# Editing a nanobody against a Microviridae nonstructural protein

The target is a nonstructural protein from Microviridae sp.

Target sequence: MGVHAPSSSIKGHNMTNQMYSIYDEIIQTYNLPFTAINDADAMRMFYNASLNEDTTLHKSPTDFTLYYVAEYNSDTGSYNNITPPKQIIKLTSLNQQNQINE

Starting nanobody, numbered sequentially along the chain: QVQLVETGGGSVQAGDSLTLSCAASERISNLHYVGWYRQVPGKEREPVAALLISSGKTNYADSVEGRFTISRDNAKNTMYLRMSSLKPEDTAVYYCAAHKMLSPLITLPYWGQGTQVTVSS

In silico complex, binder last:
């Protein structure tokens, strides 16, 4: 899985307004959300974070899954929840994809 | 940065109860979640119980559900694992763990040195 350019959507604000969260199976919760341009950008951020040897992502990759949880509209200051959260990828699957693409 | 010290391990008989304690060098209220893991020699460390600090939500391994209870005392900076109805299969080194969140993508784990629990049939 490679890094992709931002979506060419005519709604430019939506590209930076997508919100994602890492689901932690150990405590069965979603971590604090973070923003990304699109799914590919969020996956790149997730993968890059897992390369940090000191983190739980690196040490216990089977416990973590990336989800798309909300869209934030910067024109209005409002959120649209993604209900239910959309599973993007398990960290182990993402690691496997990046091994193939290396 | 976070130091954790387990106490309360020992040898007991099957069916007995035992409570483990874990003293933290940092306020527990500053942590993301805390937990207990256990390890049998030659096997990987496995999760036993976890407690989310913000809400008090807990999660338990299926093998200990209904028998073990994780709890905390914020004033004493201590977390606990109350183990009841102990079985020989619960014999392991028990480690307390703390997870500190620096950012949504960065959570750092900290471990105690472990305490031995031995359950005789």
């Amino acid at each position: 899985m490679g890094v992709h350019a931002p979506s060419s959507s005519i709604k430019g604000h939506n590209m930076t307004n997508q919100m994602y969260s890492i689901y932690d199976e150990i405590i069965q919760t979603y971590n604090l959300p973070f923003t990304a341009i699109n799914d590919a950008d969020a996956m790149r951020m997730f993968y890059n974070a897992s390369l940090n040897e000191d983190t739980t992502l690196h040490k216990s990759p089977t416990d973590f899954t990336l989800y798309y949880v909300a869209e934030y509209n910067s024109d209005t200051g409002s959120y649209n929840n993604i209900t239910p959260p959309k599973q993007i990828i398990k960290l182990t699957s993402l690691n496997q994809q990046n091994q193939i693409n290396e | 940065q976070v130091q954790l010290v387990e106490t309360g391990g020992g040898s007991v008989q099957a069916g007995d109860s035992l409570t483990l304690s874990c003293a933290a060098s940092e306020r527990i209220s500053n942590l993301h979640y805390v937990g207990w893991y256990r390890q049998v020699p030659g096997k990987e460390r496995e999760p036993v119980a976890a407690l989310l600090i913000s809400s008090g939500k807990t999660n338990y391994a299926d093998s200990v559900e209904g028998r073990f209870t994780i709890s905390r005392d914020n004033a004493k900076n201590t977390m606990y694992l109350r183990m009841s109805s102990l079985k020989p299969e619960d014999t392991a080194v028990y480690y307390c763990a703390a997870h500190k969140m620096l950012s949504p993508l960065i959570t750092l784990p900290y471990w105690g040195q472990g305490t031995q629990v031995t359950v005789s049939s």

All structures and outcomes here are computed rather than measured, with each effect drawn from a comparison of scores for predicted interfaces.

1. Binder L52, in CDR2, rests against target I27, while binder I106, in CDR3, only grazes target T55. What happens when L52V and I106A shorten both? The mutant ranks about level with the starting design, which remains the incumbent, or best design so far. V52 and A106 keep the same partners. Binder Y33 loses its contacts with target D24 and I26, while binder H32 gains a hydrogen bond to target N31 and binder N59 meets target I27. These gains and losses may offset each other.

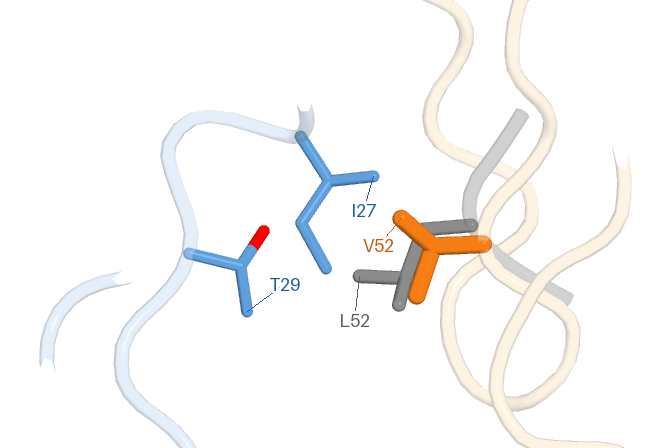
L52V is shown with the old side chain in gray, the new one in orange, and target I27 and T29 in blue. These views use one predicted model apiece and draw its polar contacts as dashes; the text counts only contacts that most of the models share.

2. Binder L105, in CDR3, nestles among target I22, F34, M45 and A49. How does L105S fare? It is far inferior by the score and is not kept. The binder can no longer be placed reliably on the target. Serine is small and polar, so it probably leaves this hydrophobic pocket largely unfilled.

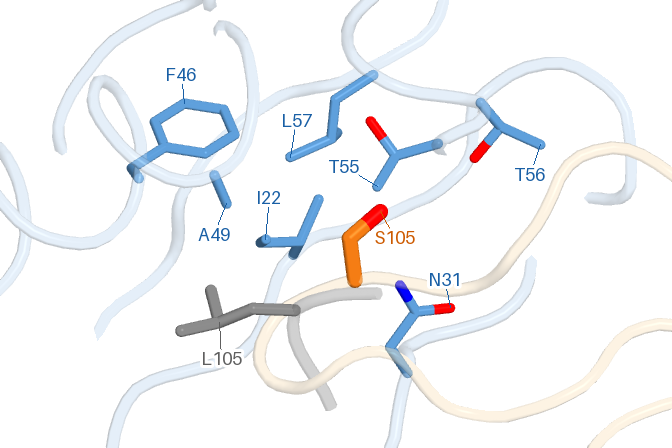
L105S is shown among target residues including I22, F46, A49 and L57.

3. What does L105F do, putting an aromatic ring where the leucine meets target I22, F34, M45 and A49? This mutant is expected to be a much weaker binder, and the incumbent stands. The predicted complex is too uncertain to read contacts from. Phenylalanine is hydrophobic but bulkier and flatter than leucine, which suggests that the pocket selects for size and shape too.

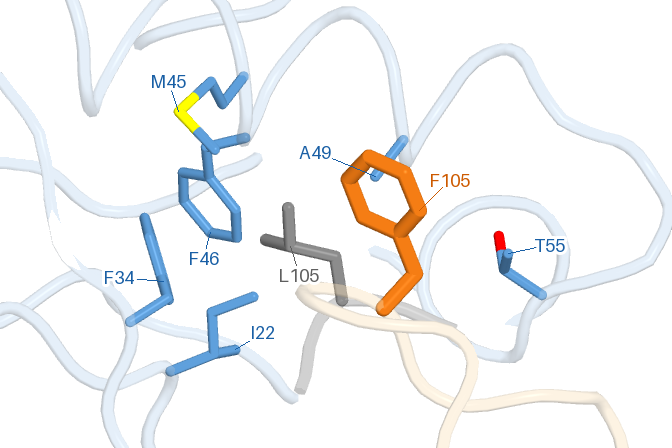
L105F is shown among target residues including I22, F34, M45 and A49.

4. Binder M101, in CDR3, lies against target N31 and L32. What is the effect of M101Q? The mutant ranks higher and becomes the incumbent. Q101 only brushes those two residues, while binder T107 now presses against target T56. A polar amide may suit this partly polar stretch of target loop better than methionine does, though the contacts do not clearly explain the gain.

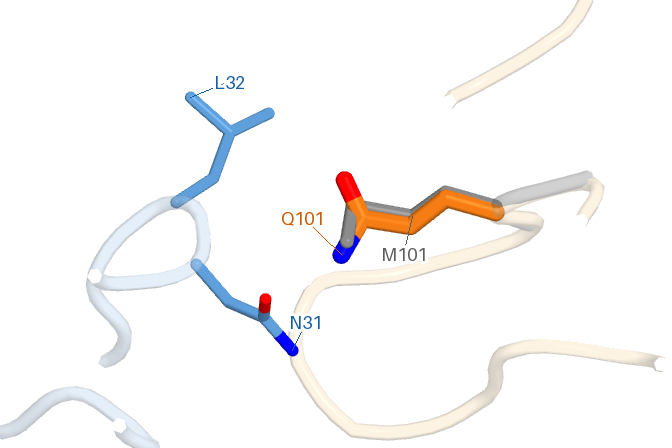
M101Q is shown beside target N31 and L32.

5. In CDR2, binder L51 makes glancing contact with target I27, and binder L52 sits firmly against it. How do L51I and L52F perform together? The pair is computed to be highly unfavorable, and neither edit is carried forward. No dependable binding arrangement emerges. The ring may crowd the target loop, or the branched isoleucine may disturb CDR2, but this mutant cannot separate the two effects.

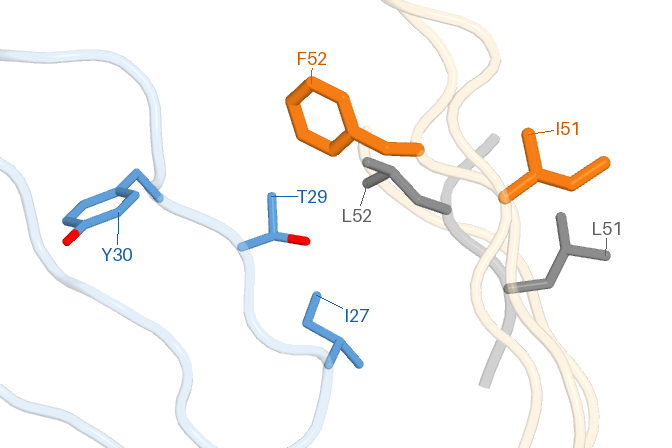
L51I and L52F are shown with target I27, T29 and Y30.

6. Binder K57, in CDR2, lies along target Q28 and hydrogen-bonds to its backbone. Where does K57Y rank? It falls far below the incumbent, so lysine stays. The prediction leaves the binder's placement in doubt. A stiff aromatic side chain probably cannot reach the target backbone as the flexible lysine does.

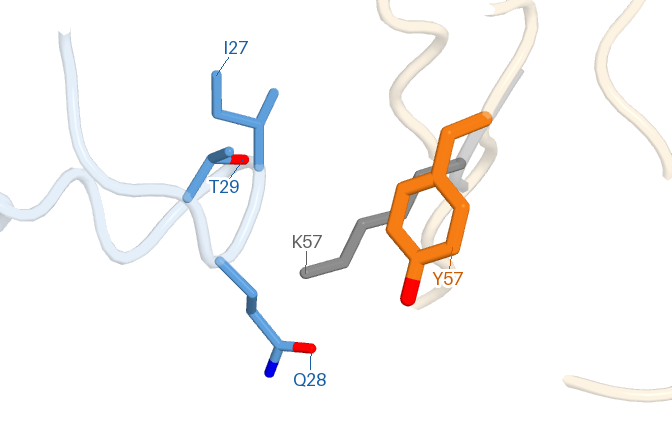
K57Y is shown with target I27, Q28 and T29.

7. Binder N59, also in CDR2, hydrogen-bonds to the backbone of target I26 and touches target Q28. What follows from N59H? The mutant is inferior by the score and is set aside. H59 still touches target Q28 but lacks the hydrogen bond, and binder A50 loses contact with target I26. The larger ring seems unable to reproduce the geometry of the short amide.

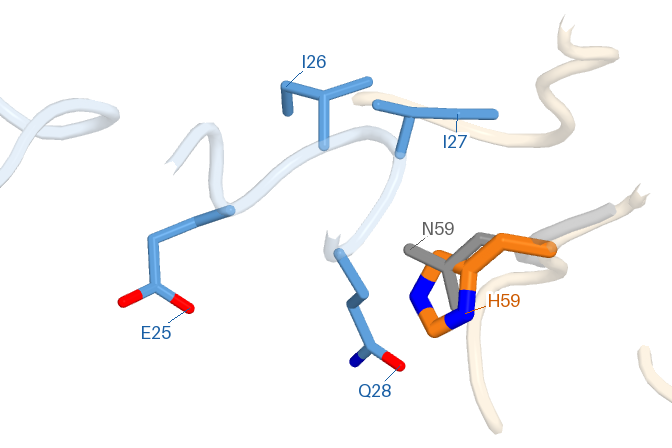
N59H is shown with target E25, I26, I27 and Q28.

8. In CDR3, binder P104 covers target L32, P33 and F34, and binder L105 sits among target I22, F34, M45 and A49. What if P104I and L105I are made together? A much weaker binder is expected, and both edits are dropped. The modelled complex is too unreliable to show new contacts. Losing proline may reshape the loop, and isoleucine may fit the pocket less well than leucine, but neither edit can be singled out here.

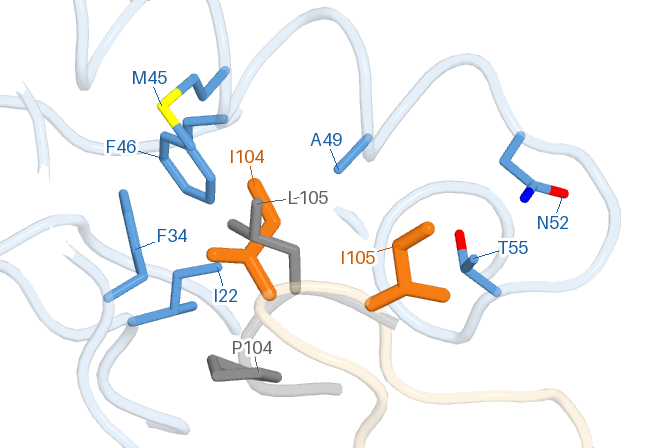
P104I and L105I are shown among target residues including I22, F34, M45 and A49.

9. Binder T107, in CDR3, leans on target T56, and their backbones share a hydrogen bond. What comes of T107V, which swaps a hydroxyl for a methyl group? The edit is computed to be favorable and joins M101Q in the incumbent. V107 keeps both interactions, while binder H32 gains a hydrogen bond to target N31 and binder Q101 settles against target L32. Since the contacts at position 107 are unchanged, the benefit may be indirect and dependent on the surrounding residues.

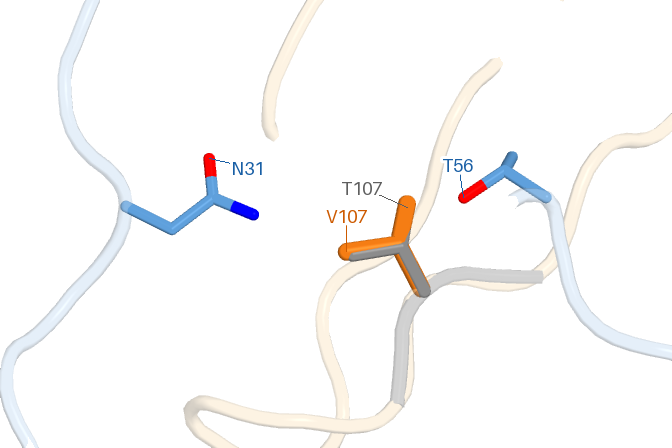
T107V is shown with target N31 and T56.

10. Binder L108, in CDR3, contacts target D54 and T55. How does L108I compare? The score is essentially unchanged, and the incumbent stays as it is. I108 touches the same two residues, so this spot appears to accept either branching pattern.

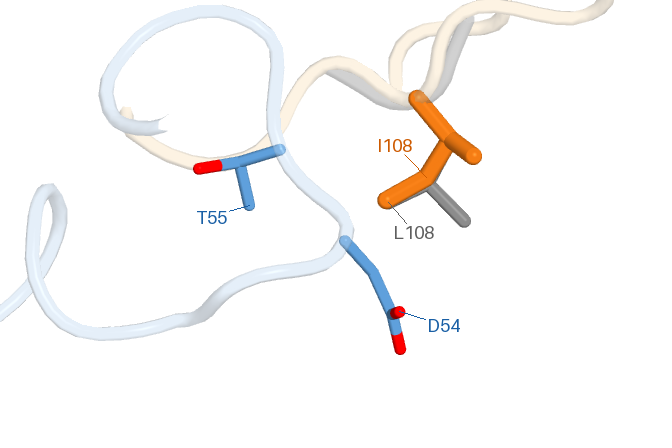
L108I is shown beside target D54 and T55.

11. Binder H99, in CDR3, just skims target T56. What happens when H99V is combined with L108I, at the leucine touching target D54 and T55? The mutant is superior by the score, and both edits enter the incumbent. V99 and I108 keep the contacts of the residues they replace. Binder Q101 gains a hydrogen bond to the backbone of target L32, while packing is lost between binder L105 and target I22 and between binder V107 and target T56. Because L108I alone is neutral, H99V appears responsible, by itself or in partnership with it. The smaller valine may let CDR3 settle differently.

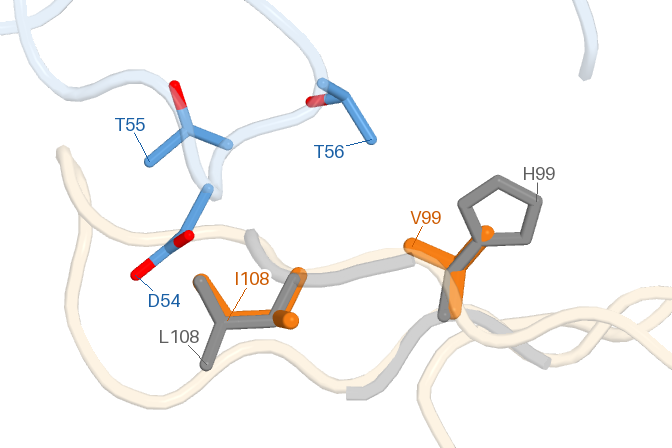
H99V and L108I are shown with target D54, T55 and T56.

12. Binder Y33, in CDR1, hydrogen-bonds to target D24 and spreads across target D24, I26 and I27. What does Y33E do? The mutant ranks far lower and is discarded. No trustworthy placement of the binder is found. Glutamate would bring a negative charge next to an aspartate and remove the ring that covers two isoleucines, and either change could be costly.

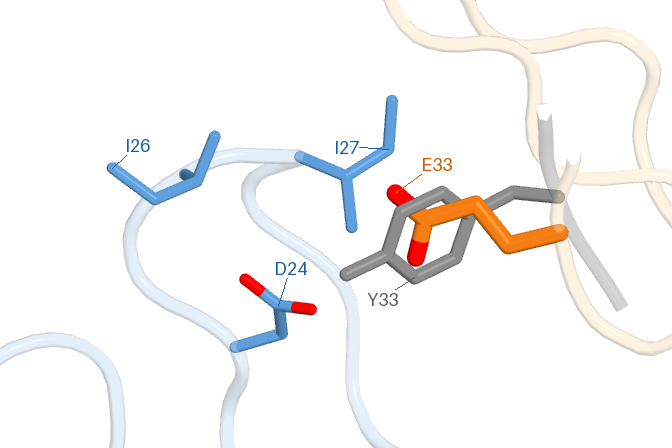
Y33E is shown with target D24, I26 and I27.

13. Binder V107 now holds target T56 through their backbone hydrogen bond. What is the result of restoring threonine with V107T? The two designs rank about equally, so the incumbent keeps valine. T107 retains the backbone bond and adds a further hydrogen bond to target T56. Binder V99 also closes on target T56, and binder L105 regains target I22. The added contacts bring no clear gain, and valine's earlier advantage seems to fade once V99 and I108 are present.

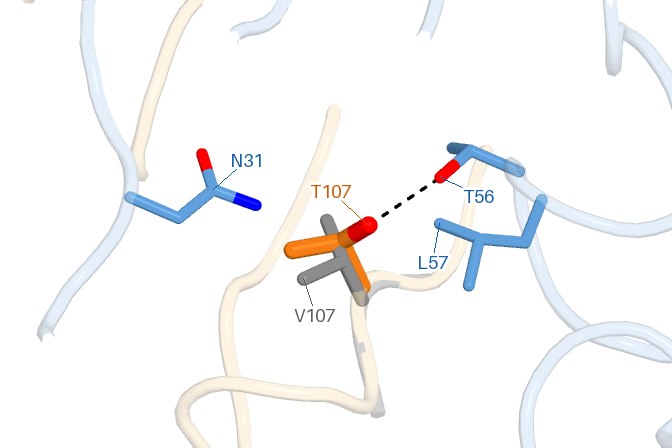
V107T is shown with target N31, T56 and L57.

14. Binder N59 still bonds to the backbone of target I26 and rests by target Q28. How does N59K turn out? It is computed to be strongly unfavorable, and asparagine is retained. K59 makes only faint contact with those residues and lacks the hydrogen bond. Binder Y33 loses packing against target D24 and I26, and binder A50 parts from target I26, although binder Q101 picks up target N31. As with histidine, a larger side chain probably unsettles the close fit around target I26.

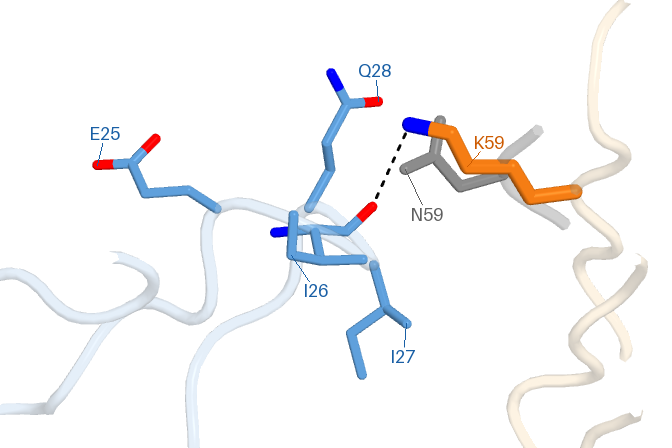
N59K is shown with target E25, I26, I27 and Q28.

15. In the present incumbent, binder K57 touches target Q28 and T29 and hydrogen-bonds to the backbone of Q28. How does K57Y fare in this setting? The mutant is expected to be a weaker binder and is not adopted. Y57 lies against target I27 and Q28 and forms a hydrogen bond with Q28, but the bond to the backbone is gone. Binder H32 also loses its bond to target N31. The new interactions apparently do not make up for those that lysine supports.

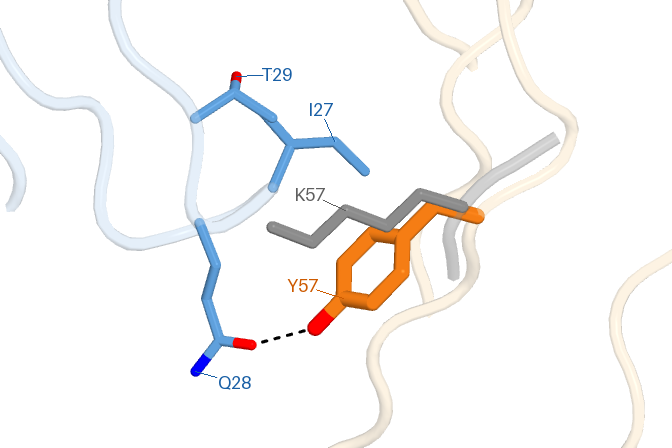
K57Y is shown beside target I27, Q28 and T29.

16. Binder P104 sits over target L32, P33 and F34. What does P104I do on its own? By the score it is far inferior, so proline remains. I104 reaches only target F34, and binder Q101 loses its hydrogen bond to the backbone of target L32. The proline ring probably both fits this surface and holds CDR3 in a shape that positions its neighbors.

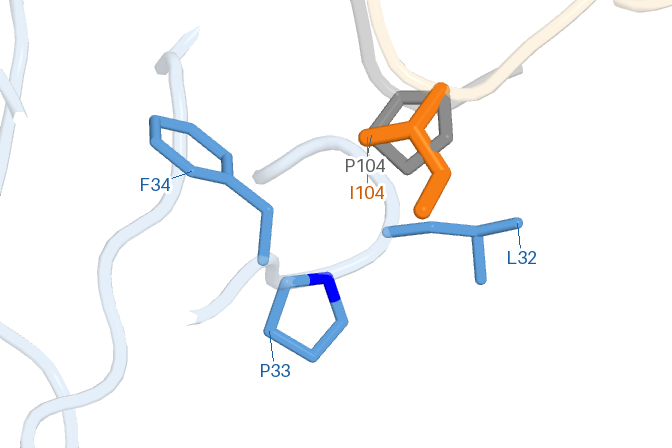
P104I is shown with target L32, P33 and F34.

17. Binder L52 makes a nonpolar contact with target I27. What is the effect of L52N, similar in size but polar? The mutant ranks much lower, leaving the incumbent in place. N52 trades that contact for a hydrogen bond to target T29. Binder A50 shifts from target I26 to I27, binder Y33 loses packing against target D24 and I26, and binder Q101 gains target N31. Valine keeps the contact with target I27 and is tolerated in the first mutant despite similar losses at binder Y33, so the missing aliphatic contact is the likelier cause.

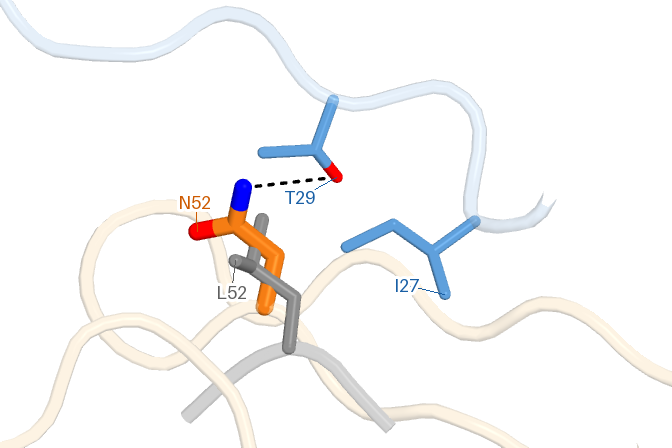
L52N is shown with target I27 and T29.

The best design overall carries H99V, M101Q, T107V and L108I, all in CDR3. It ranks far higher than the starting nanobody, and its interface is predicted with confidence.

Final sequence: QVQLVETGGGSVQAGDSLTLSCAASERISNLHYVGWYRQVPGKEREPVAALLISSGKTNYADSVEGRFTISRDNAKNTMYLRMSSLKPEDTAVYYCAAVKQLSPLIVIPYWGQGTQVTVSS

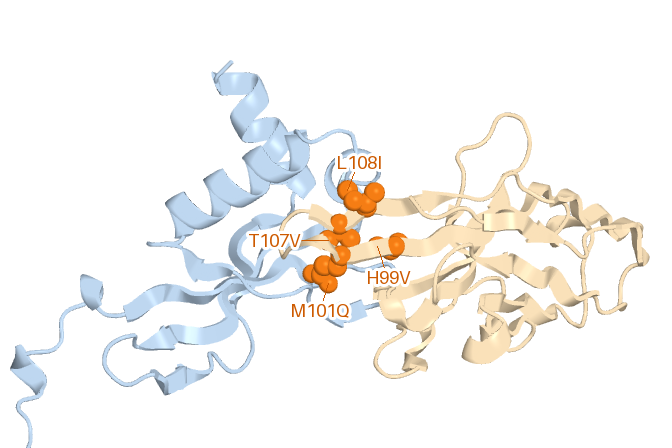
The whole final complex is shown with the target in pale blue, the binder in pale orange, and the side chains that differ from the start as orange spheres.

Along the target stretch from D24 to T29, the predictions favor nonpolar cover for I26 and I27 combined with well-placed hydrogen bonds. On the binder, that means tyrosine at 33, an aliphatic side chain such as leucine at 52, and K57 and N59 to bond with the target backbone. Binder A50 and framework residue P47 add contact with target I26, and binder H32 bonds to target N31, though these positions are untested.

In CDR3, the predictions favor proline at 104 against target L32, P33 and F34, and leucine at 105 in the pocket lined by target F34, M45 and A49. They also prefer glutamine to methionine at binder position 101 and, alongside I108, valine to histidine at 99. Binder residues 107 to 109 run along target D54, T55, T56 and K59 and allow some freedom: valine or threonine keeps the backbone hydrogen bond at 107, and leucine or isoleucine fits at 108.

The predictions disfavor a negative charge at binder position 33, a polar residue at 52, an aromatic one at 57, larger side chains at 59, isoleucine in place of proline at 104, and either a small polar or a bulky aromatic residue at 105. They favor keeping these anchors intact and adjusting the CDR3 positions around them.